# Editing a nanobody against a BrnT family toxin

The target was a BrnT family toxin from Actinomycetes.

Target sequence: MGFEWPDWAIAHLVGVEPSEVRQVLAASRRWPRPAFDGQVAVLTVWGRTTAGRPLIVVTRQRDDWTWVIIGARALRAEELAQFEEWESGNTA

Starting nanobody sequence: QLQLVESGGGLVQAGGSMRLSCAASGSISNYAMGWHRQAPGKQRELVAAIHDGVTIYDDSVKGRFTISRDNTKNTVYLQMNSLKVEDTAVYYCARVTSILTGYNYWGQGTQVTVSS

Predicted starting complex, target first:
Amino acid sequence: MGFEWPDWAIAHLVGVEPSEVRQVLAASRRWPRPAFDGQVAVLTVWGRTTAGRPLIVVTRQRDDWTWVIIGARALRAEELAQFEEWESGNTA
Amino acid sequence: QLQLVESGGGLVQAGGSMRLSCAASGSISNYAMGWHRQAPGKQRELVAAIHDGVTIYDDSVKGRFTISRDNTKNTVYLQMNSLKVEDTAVYYCARVTSILTGYNYWGQGTQVTVSS
């Protein structure tokens, strides 16, 4: 599986750096969650950077081997609460 | 301006079934539509969403809940089967927007209470 970074996707990083997105996507503990972004079915990935910063990364599958990064941002307060509940329930 | 009005909530015994409806004041055919819920003391969470025949469900409701829509009636439905006490929440209909920059448009909510 590979991730494609279109030039325009960097403009959709809201208060996050590309390295933070890579950290979340490479993390061993990630919460993939299907969603709609407007009319488009996407896969969101909720996770923490190496520094522990909680992010949502929005991706879309282009073909069998390639996922496109659409954008990313920090989790909002209500999302963080939901994510922390998932983290506590998913502790091995 | 778009109005979303939920109905069909109420009290139901665990193991029972209930169908929620969401009537829209305008056309919804070109929009992703969804159901969210907010249980007491918890954050509002996605339950299910639908667009153009594609559906998504939260893992906690898969196999028990079914989202559908009738574009001729501008109505979205949530069929809830095998209800659990944990499903007790206010259920909100939503028109889905951009994850990165937008917020959904919400209805007023309908209470679902599942008693044991």

All structures and binding changes here were computed rather than measured, and each outcome reflects how a structure prediction model rated that variant's interface.

## The CDR3 loop

The first design made the edit I99R in the nanobody's CDR3 (numbering is sequential along each chain). I99 lay against target F36, D37 and V58 and formed backbone hydrogen bonds with D37 and R73. The design came out far behind the starting sequence in the prediction. The model could not place it with confidence, so its new contacts were unknown. Arginine probably suited this site poorly because it brought a positive charge to a partly hydrophobic patch beside target R73.

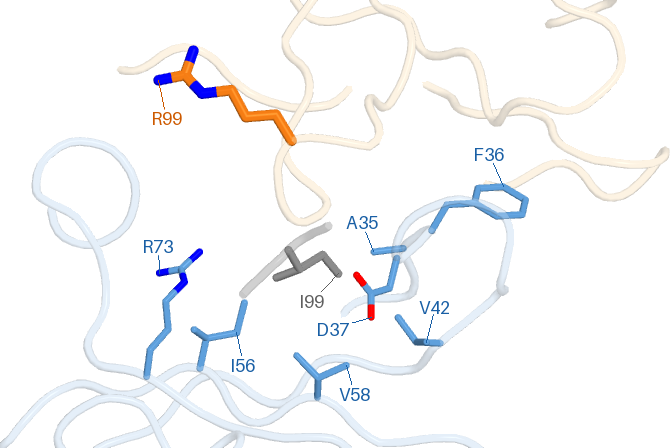
I99R laid onto the starting pose near target F36, D37, V58 and R73, with the old side chain gray, the new one orange and target residues blue. Here and below, any dashes link polar atoms that lie close in one sampled model; the text follows the consensus of the predictions, so the two can differ.

S98G+G102F changed two more CDR3 positions of the starting sequence. S98 only grazed target D37 and G38, while G102 made a backbone hydrogen bond to target R76. By the model, this design was much less likely to bind, and it had no dependable pose. Glycine allows backbone shapes that other residues resist, so adding one and removing another may have disturbed the loop.

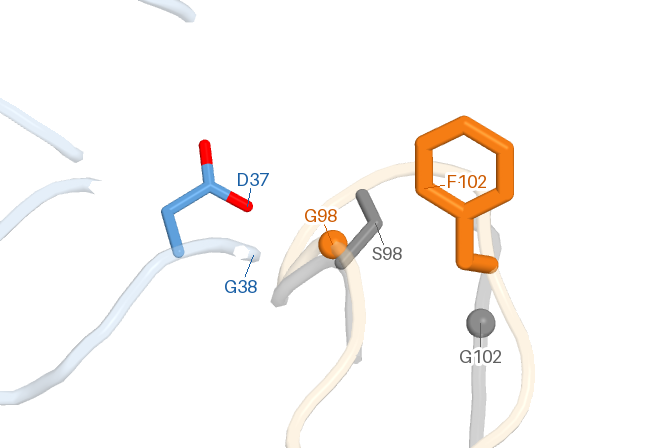
S98G+G102F beside target D37 and G38.

Next came V96L+Y103T, replacing a valine that rested on target F36 and a tyrosine that lay against target R76. The pair came out ahead of the start in the prediction and became the current lead. L96 only brushed F36 and G38, and T103 had no consistent contact with the target. These lighter contacts did not explain the gain, and neither edit could be credited alone.

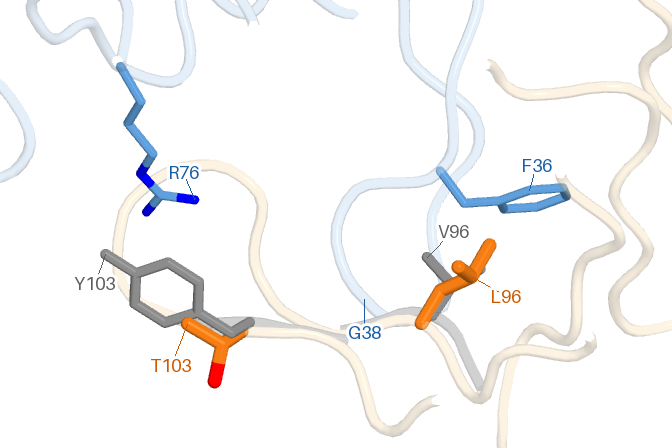
V96L+Y103T with target F36, G38 and R76.

## The three CDRs around target F36 and Q39

N30Y+I50W+I99H altered all three CDRs of the current lead. N30 had a backbone hydrogen bond to target Q39, I50 lightly touched target F36, and I99 held its place against F36, D37 and V58. The prediction put this design far behind, with no reliable pose. Replacing I99 with a more polar residue was a plausible cause, given I99R, although the two bulky aromatic edits could also have contributed.

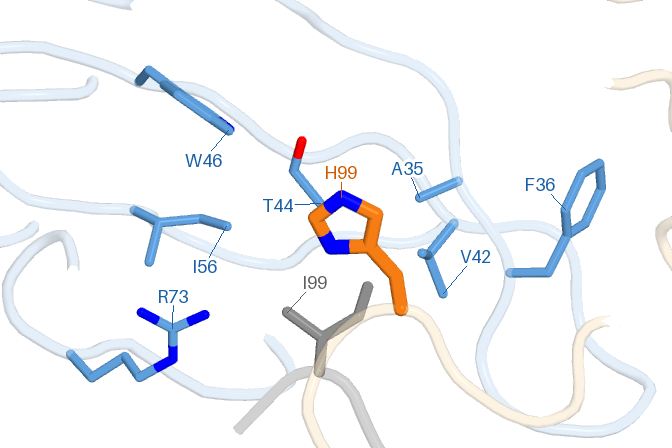
The I99H edit among target A35, F36, V42, I56 and R73.

In N30E+A49L+I56L, the edit at N30, the hydrogen-bond partner of target Q39, came with two in CDR2. Nanobody A49 sat against target F36, and nanobody I56 covered target P34, A35 and F36. The model judged the design much less likely to bind than the current lead and found no convincing placement. Leucine may have been too large for the space alanine occupied, but the new charge at 30 and the altered branching at 56 remained possible causes.

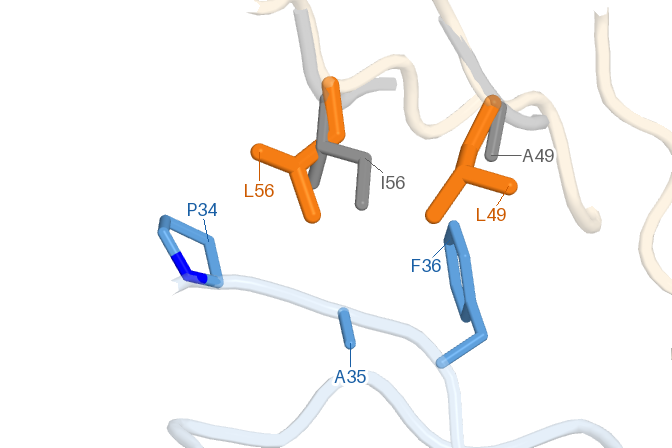
A49L+I56L next to target P34, A35 and F36.

## CDR3 between target F36 and R76

L100W exchanged a leucine that nestled against target V58, G71 and A72. This design fell behind the current lead in the prediction. W100 kept those partners, reached target R73, and added a hydrogen bond to D37 and a backbone hydrogen bond to R76. Its neighbour I99 also gained a backbone hydrogen bond to R76 but lost its packing against target F36. The large ring may have shifted the loop, giving up a hydrophobic contact that mattered more than the added bonds.

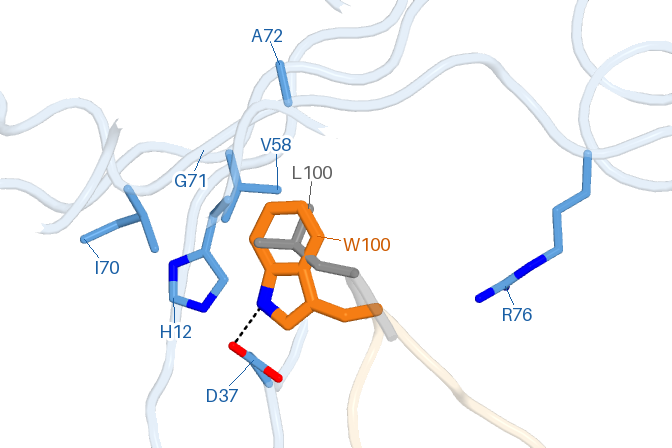
L100W with target D37, V58, G71, A72 and R76.

L96F+I99G+G102D combined three CDR3 edits. L96 skimmed target F36 and G38, I99 contacted F36, D37 and V58, and G102 had its backbone hydrogen bond to R76. By the model, binding was far less likely than for the current lead, and the pose was uncertain. Glycine removed the hydrophobic side chain at 99 while aspartate added bulk and charge at 102, either of which could have unseated the loop.

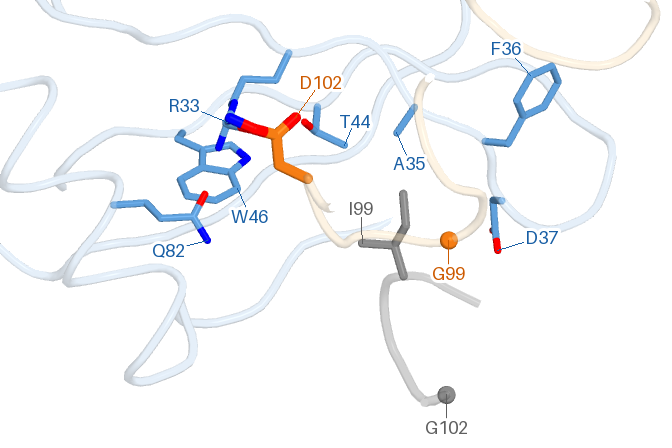
I99G+G102D near target R33, A35, F36 and D37.

T97S removed a methyl group from a residue whose backbone was hydrogen-bonded to the backbone of target G38. The design came out about level in the prediction, and the current lead kept T97. S97 made the same bond. An interaction between two backbones needs no side-chain atoms, which probably explained why this small edit was tolerated.

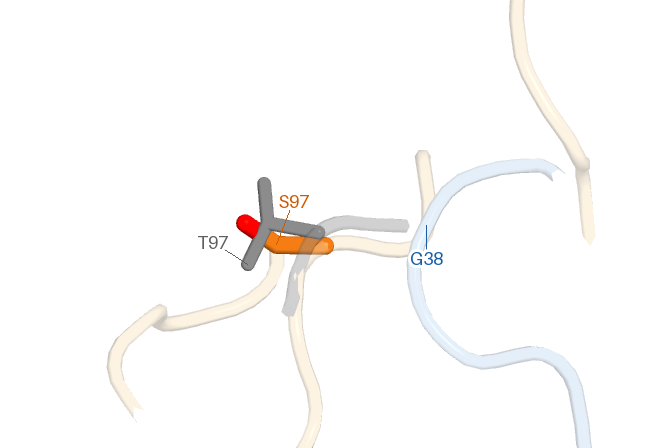
T97S beside target G38.

G102H changed only the glycine that formed a backbone hydrogen bond with target R76. It left the nanobody much less likely to bind, by the model, and without a trustworthy pose. This time the loss could be assigned to position 102 alone. The loop probably needed glycine's small size or backbone freedom there, which also fitted the earlier designs containing phenylalanine or aspartate at that position.

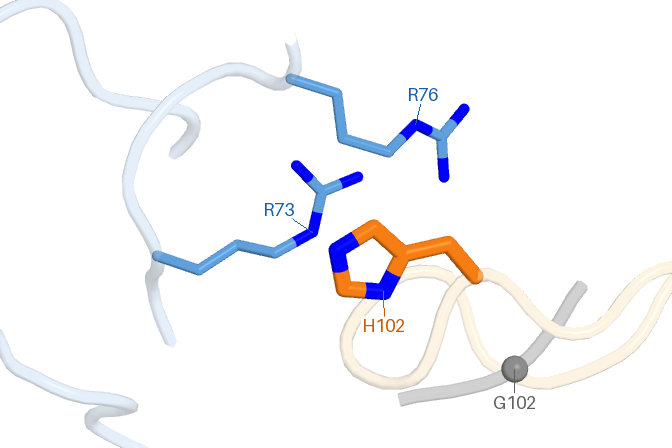
G102H near target R73 and R76.

L96F was then tested by itself, replacing the leucine that lightly touched target F36 and G38. The prediction showed essentially no change, and the edit was not carried forward. F96 packed against F36, and nanobody R44 gained a salt bridge with target E78, without a net benefit. This tolerance suggested that the loss with L96F+I99G+G102D had come mainly from one or both of the other edits.

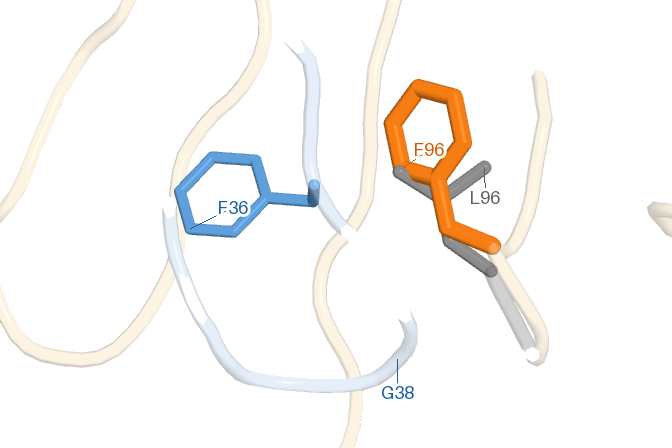
L96F with target F36 and G38.

T101E put an acidic side chain where threonine had only grazed target R76. The design came out behind the current lead in the prediction. E101 still made just a glancing contact with R76 and formed no salt bridge. A charged group near an interface can lose favourable contact with water without gaining a partner, and that may have happened here despite the nearby arginine.

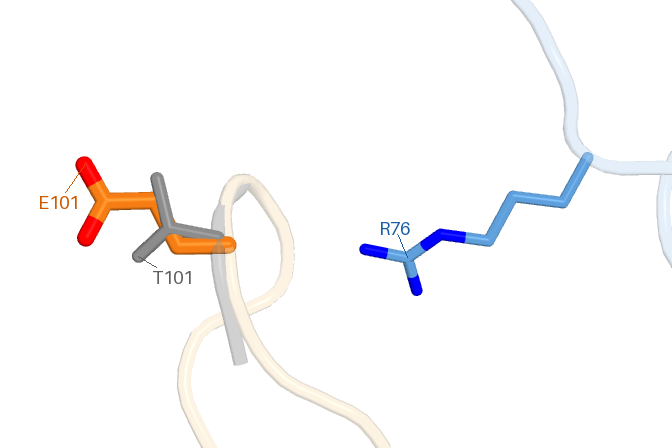
T101E beside target R76.

## CDR1 at the edge of the interface

S29I replaced a CDR1 serine that had no consistent contact with the target. By the model, the design was about as likely to bind as the current lead, which stayed unchanged. I29 found no lasting partner either. The added hydrophobic surface presumably lay too far from the target to matter.

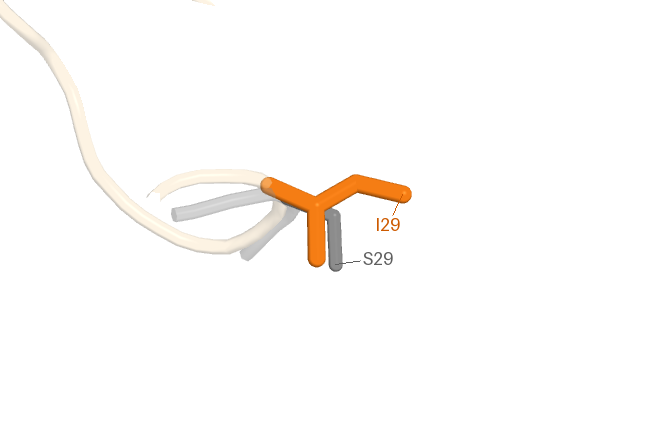
S29I, with no target residue close enough to be drawn.

## CDR2 and CDR3 along target P34 to Q39

L96D introduced aspartate where leucine brushed target F36 and G38. The prediction placed it far behind the current lead, and no pose could be assigned with confidence. Valine, leucine and phenylalanine had all been accommodated at 96, so the likely problem was a negative charge beside the nonpolar ring of F36. Even a light contact can constrain the chemistry of a position.

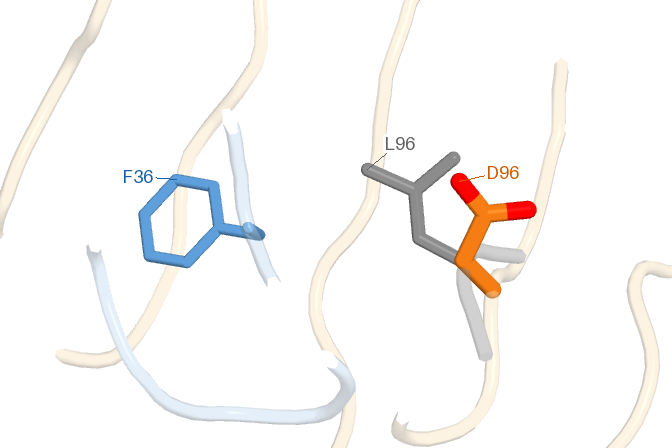
L96D laid onto the earlier design's pose beside target F36.

H51T+I56Y+T103Y joined two CDR2 edits with a return to the starting residue at 103. H51 lay against target F36 and Q39, nanobody I56 spanned target P34, A35 and F36, and T103 had no regular partner. This design was more likely to bind, by the model, and became the current lead.

T51 kept both of histidine's partners, Y56 packed against F36 alone, and Y103 again rested on target R76. In the nanobody framework, Q43 gained contacts with target W31 and W86 while leaving A81, and R44 formed a backbone hydrogen bond to target R33. Nanobody A32 and V54 lost their packing against F36. A smaller residue at 51 and a larger one at 56 may have let the nanobody settle differently around F36, but the gain could not be divided among the three edits.

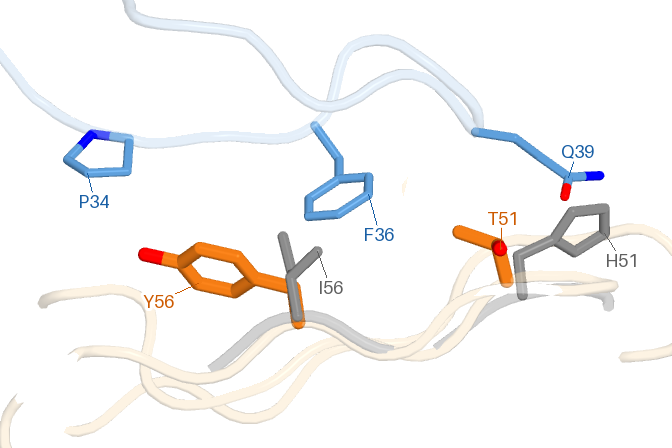
H51T+I56Y near target P34, F36 and Q39, with the old binder laid onto the new pose.

L96Y followed, in a background where L96 now packed against target F36. The design came out ahead in the prediction and took over as the current lead. Y96 also lay against F36, while nanobody D52 lost a hydrogen bond to target Q39. Tyrosine may have fitted the F36 ring better, although the contacts did not establish why. Phenylalanine had made no appreciable difference earlier, so the hydroxyl group or the changed surroundings may have mattered as well.

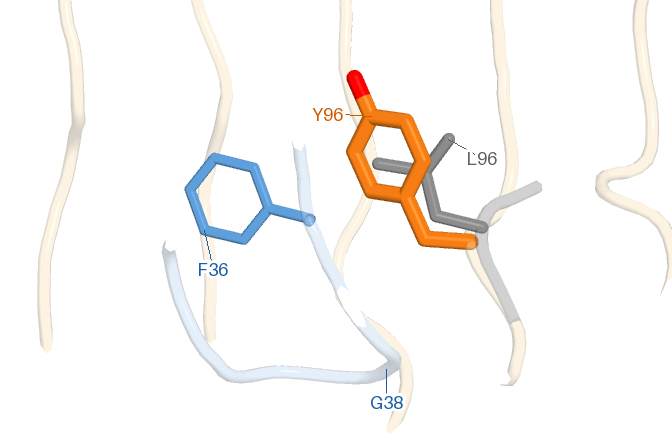
L96Y with target F36 and G38.

A49I+S98N enlarged two small residues, an alanine in contact with target F36 and a serine that skimmed target D37 and G38. By the model, the result was far less likely to bind than the current lead, and its placement was unreliable. As with leucine at 49, crowding against F36 was a reasonable explanation, though an effect of N98 on CDR3 could not be excluded.

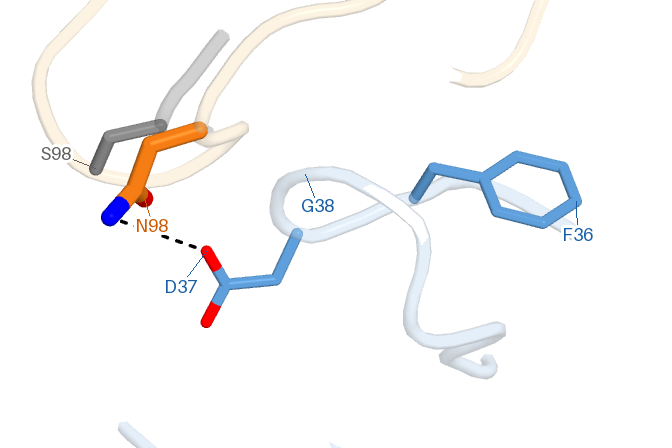
The S98N edit near target F36, D37 and G38.

Y56F removed the hydroxyl group from the nanobody tyrosine that rested on target F36. The design fell behind the current lead in the prediction. F56 only grazed F36, and nanobody L46 lost its contacts with target P34 and F36. Although Y56 had shown no hydrogen bond to the target, its hydroxyl may have helped position the ring and the neighbouring framework.

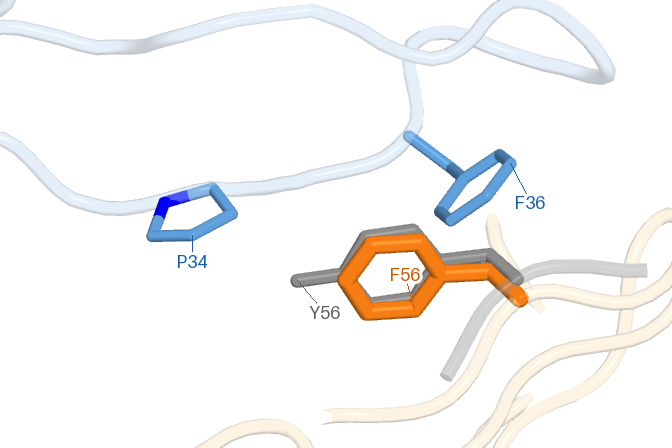
Y56F beside target P34 and F36.

A49M+T101Y replaced the alanine against target F36 and the threonine that lightly touched target R76. The model rated this design much less likely to bind than the current lead and gave it no dependable pose. Methionine, like leucine and isoleucine, may have overfilled the space at 49. Position 49 was never edited alone, however, and the bulky Y101 could have shared the responsibility.

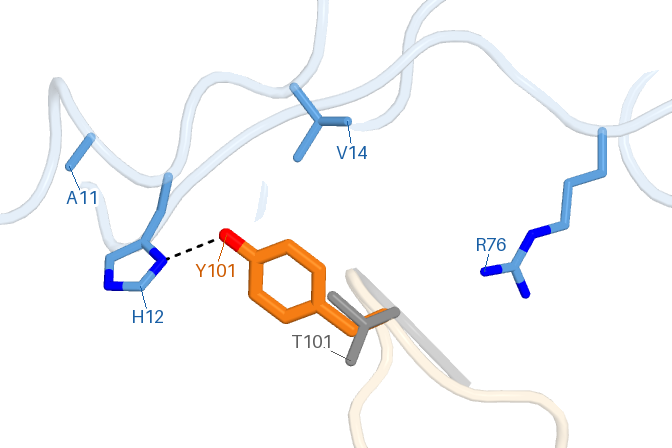
The T101Y edit near target A11, H12, V14 and R76.

## The interface as a whole

The best design overall was the current lead produced by L96Y. It differed from the starting nanobody by H51T+I56Y+V96Y and came out far ahead of it in the prediction, with a confidently modelled interface.

Final sequence: QLQLVESGGGLVQAGGSMRLSCAASGSISNYAMGWHRQAPGKQRELVAAITDGVTYYDDSVKGRFTISRDNTKNTVYLQMNSLKVEDTAVYYCARYTSILTGYNYWGQGTQVTVSS

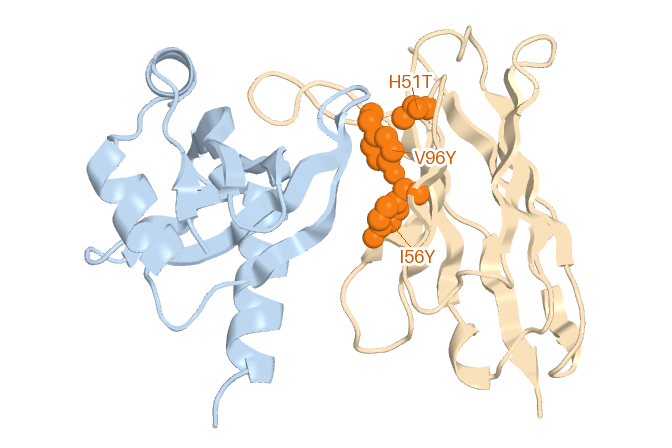
The whole final complex, with the target pale blue, the nanobody pale orange and the side chains of H51T+I56Y+V96Y as orange spheres.

The predictions favored a binder that surrounded target F36 with uncharged side chains of well-matched size. Nanobody L46, A49, T51, Y56, Y96 and I99 all packed against that residue. Tyrosine was preferred to phenylalanine at 56 and to leucine at 96. Threonine at 51 and a small residue at 49 were supported only by designs with several edits.

In CDR3, the model favored aliphatic residues at 99 and 100, with isoleucine reaching target F36 and V58 and leucine covering V58, G71 and A72. Backbone hydrogen bonds tied nanobody T97 to target G38, I99 to D37 and R73, and G102 to R76. Serine served about as well as threonine at 97, whereas glycine was strongly preferred at 102. Around this core, nanobody Y103 met target R76, N30 and A32 met target Q39, and framework Q43 and R44 met target W31 and R33.

The predictions argued against aspartate at 96, arginine at 99, tryptophan at 100, glutamate at 101 and added bulk at 102 or, less certainly, at 49. Extra contacts alone did not improve predicted binding. The favored designs kept the packing around target F36 and the backbone hydrogen bonds of CDR3 together.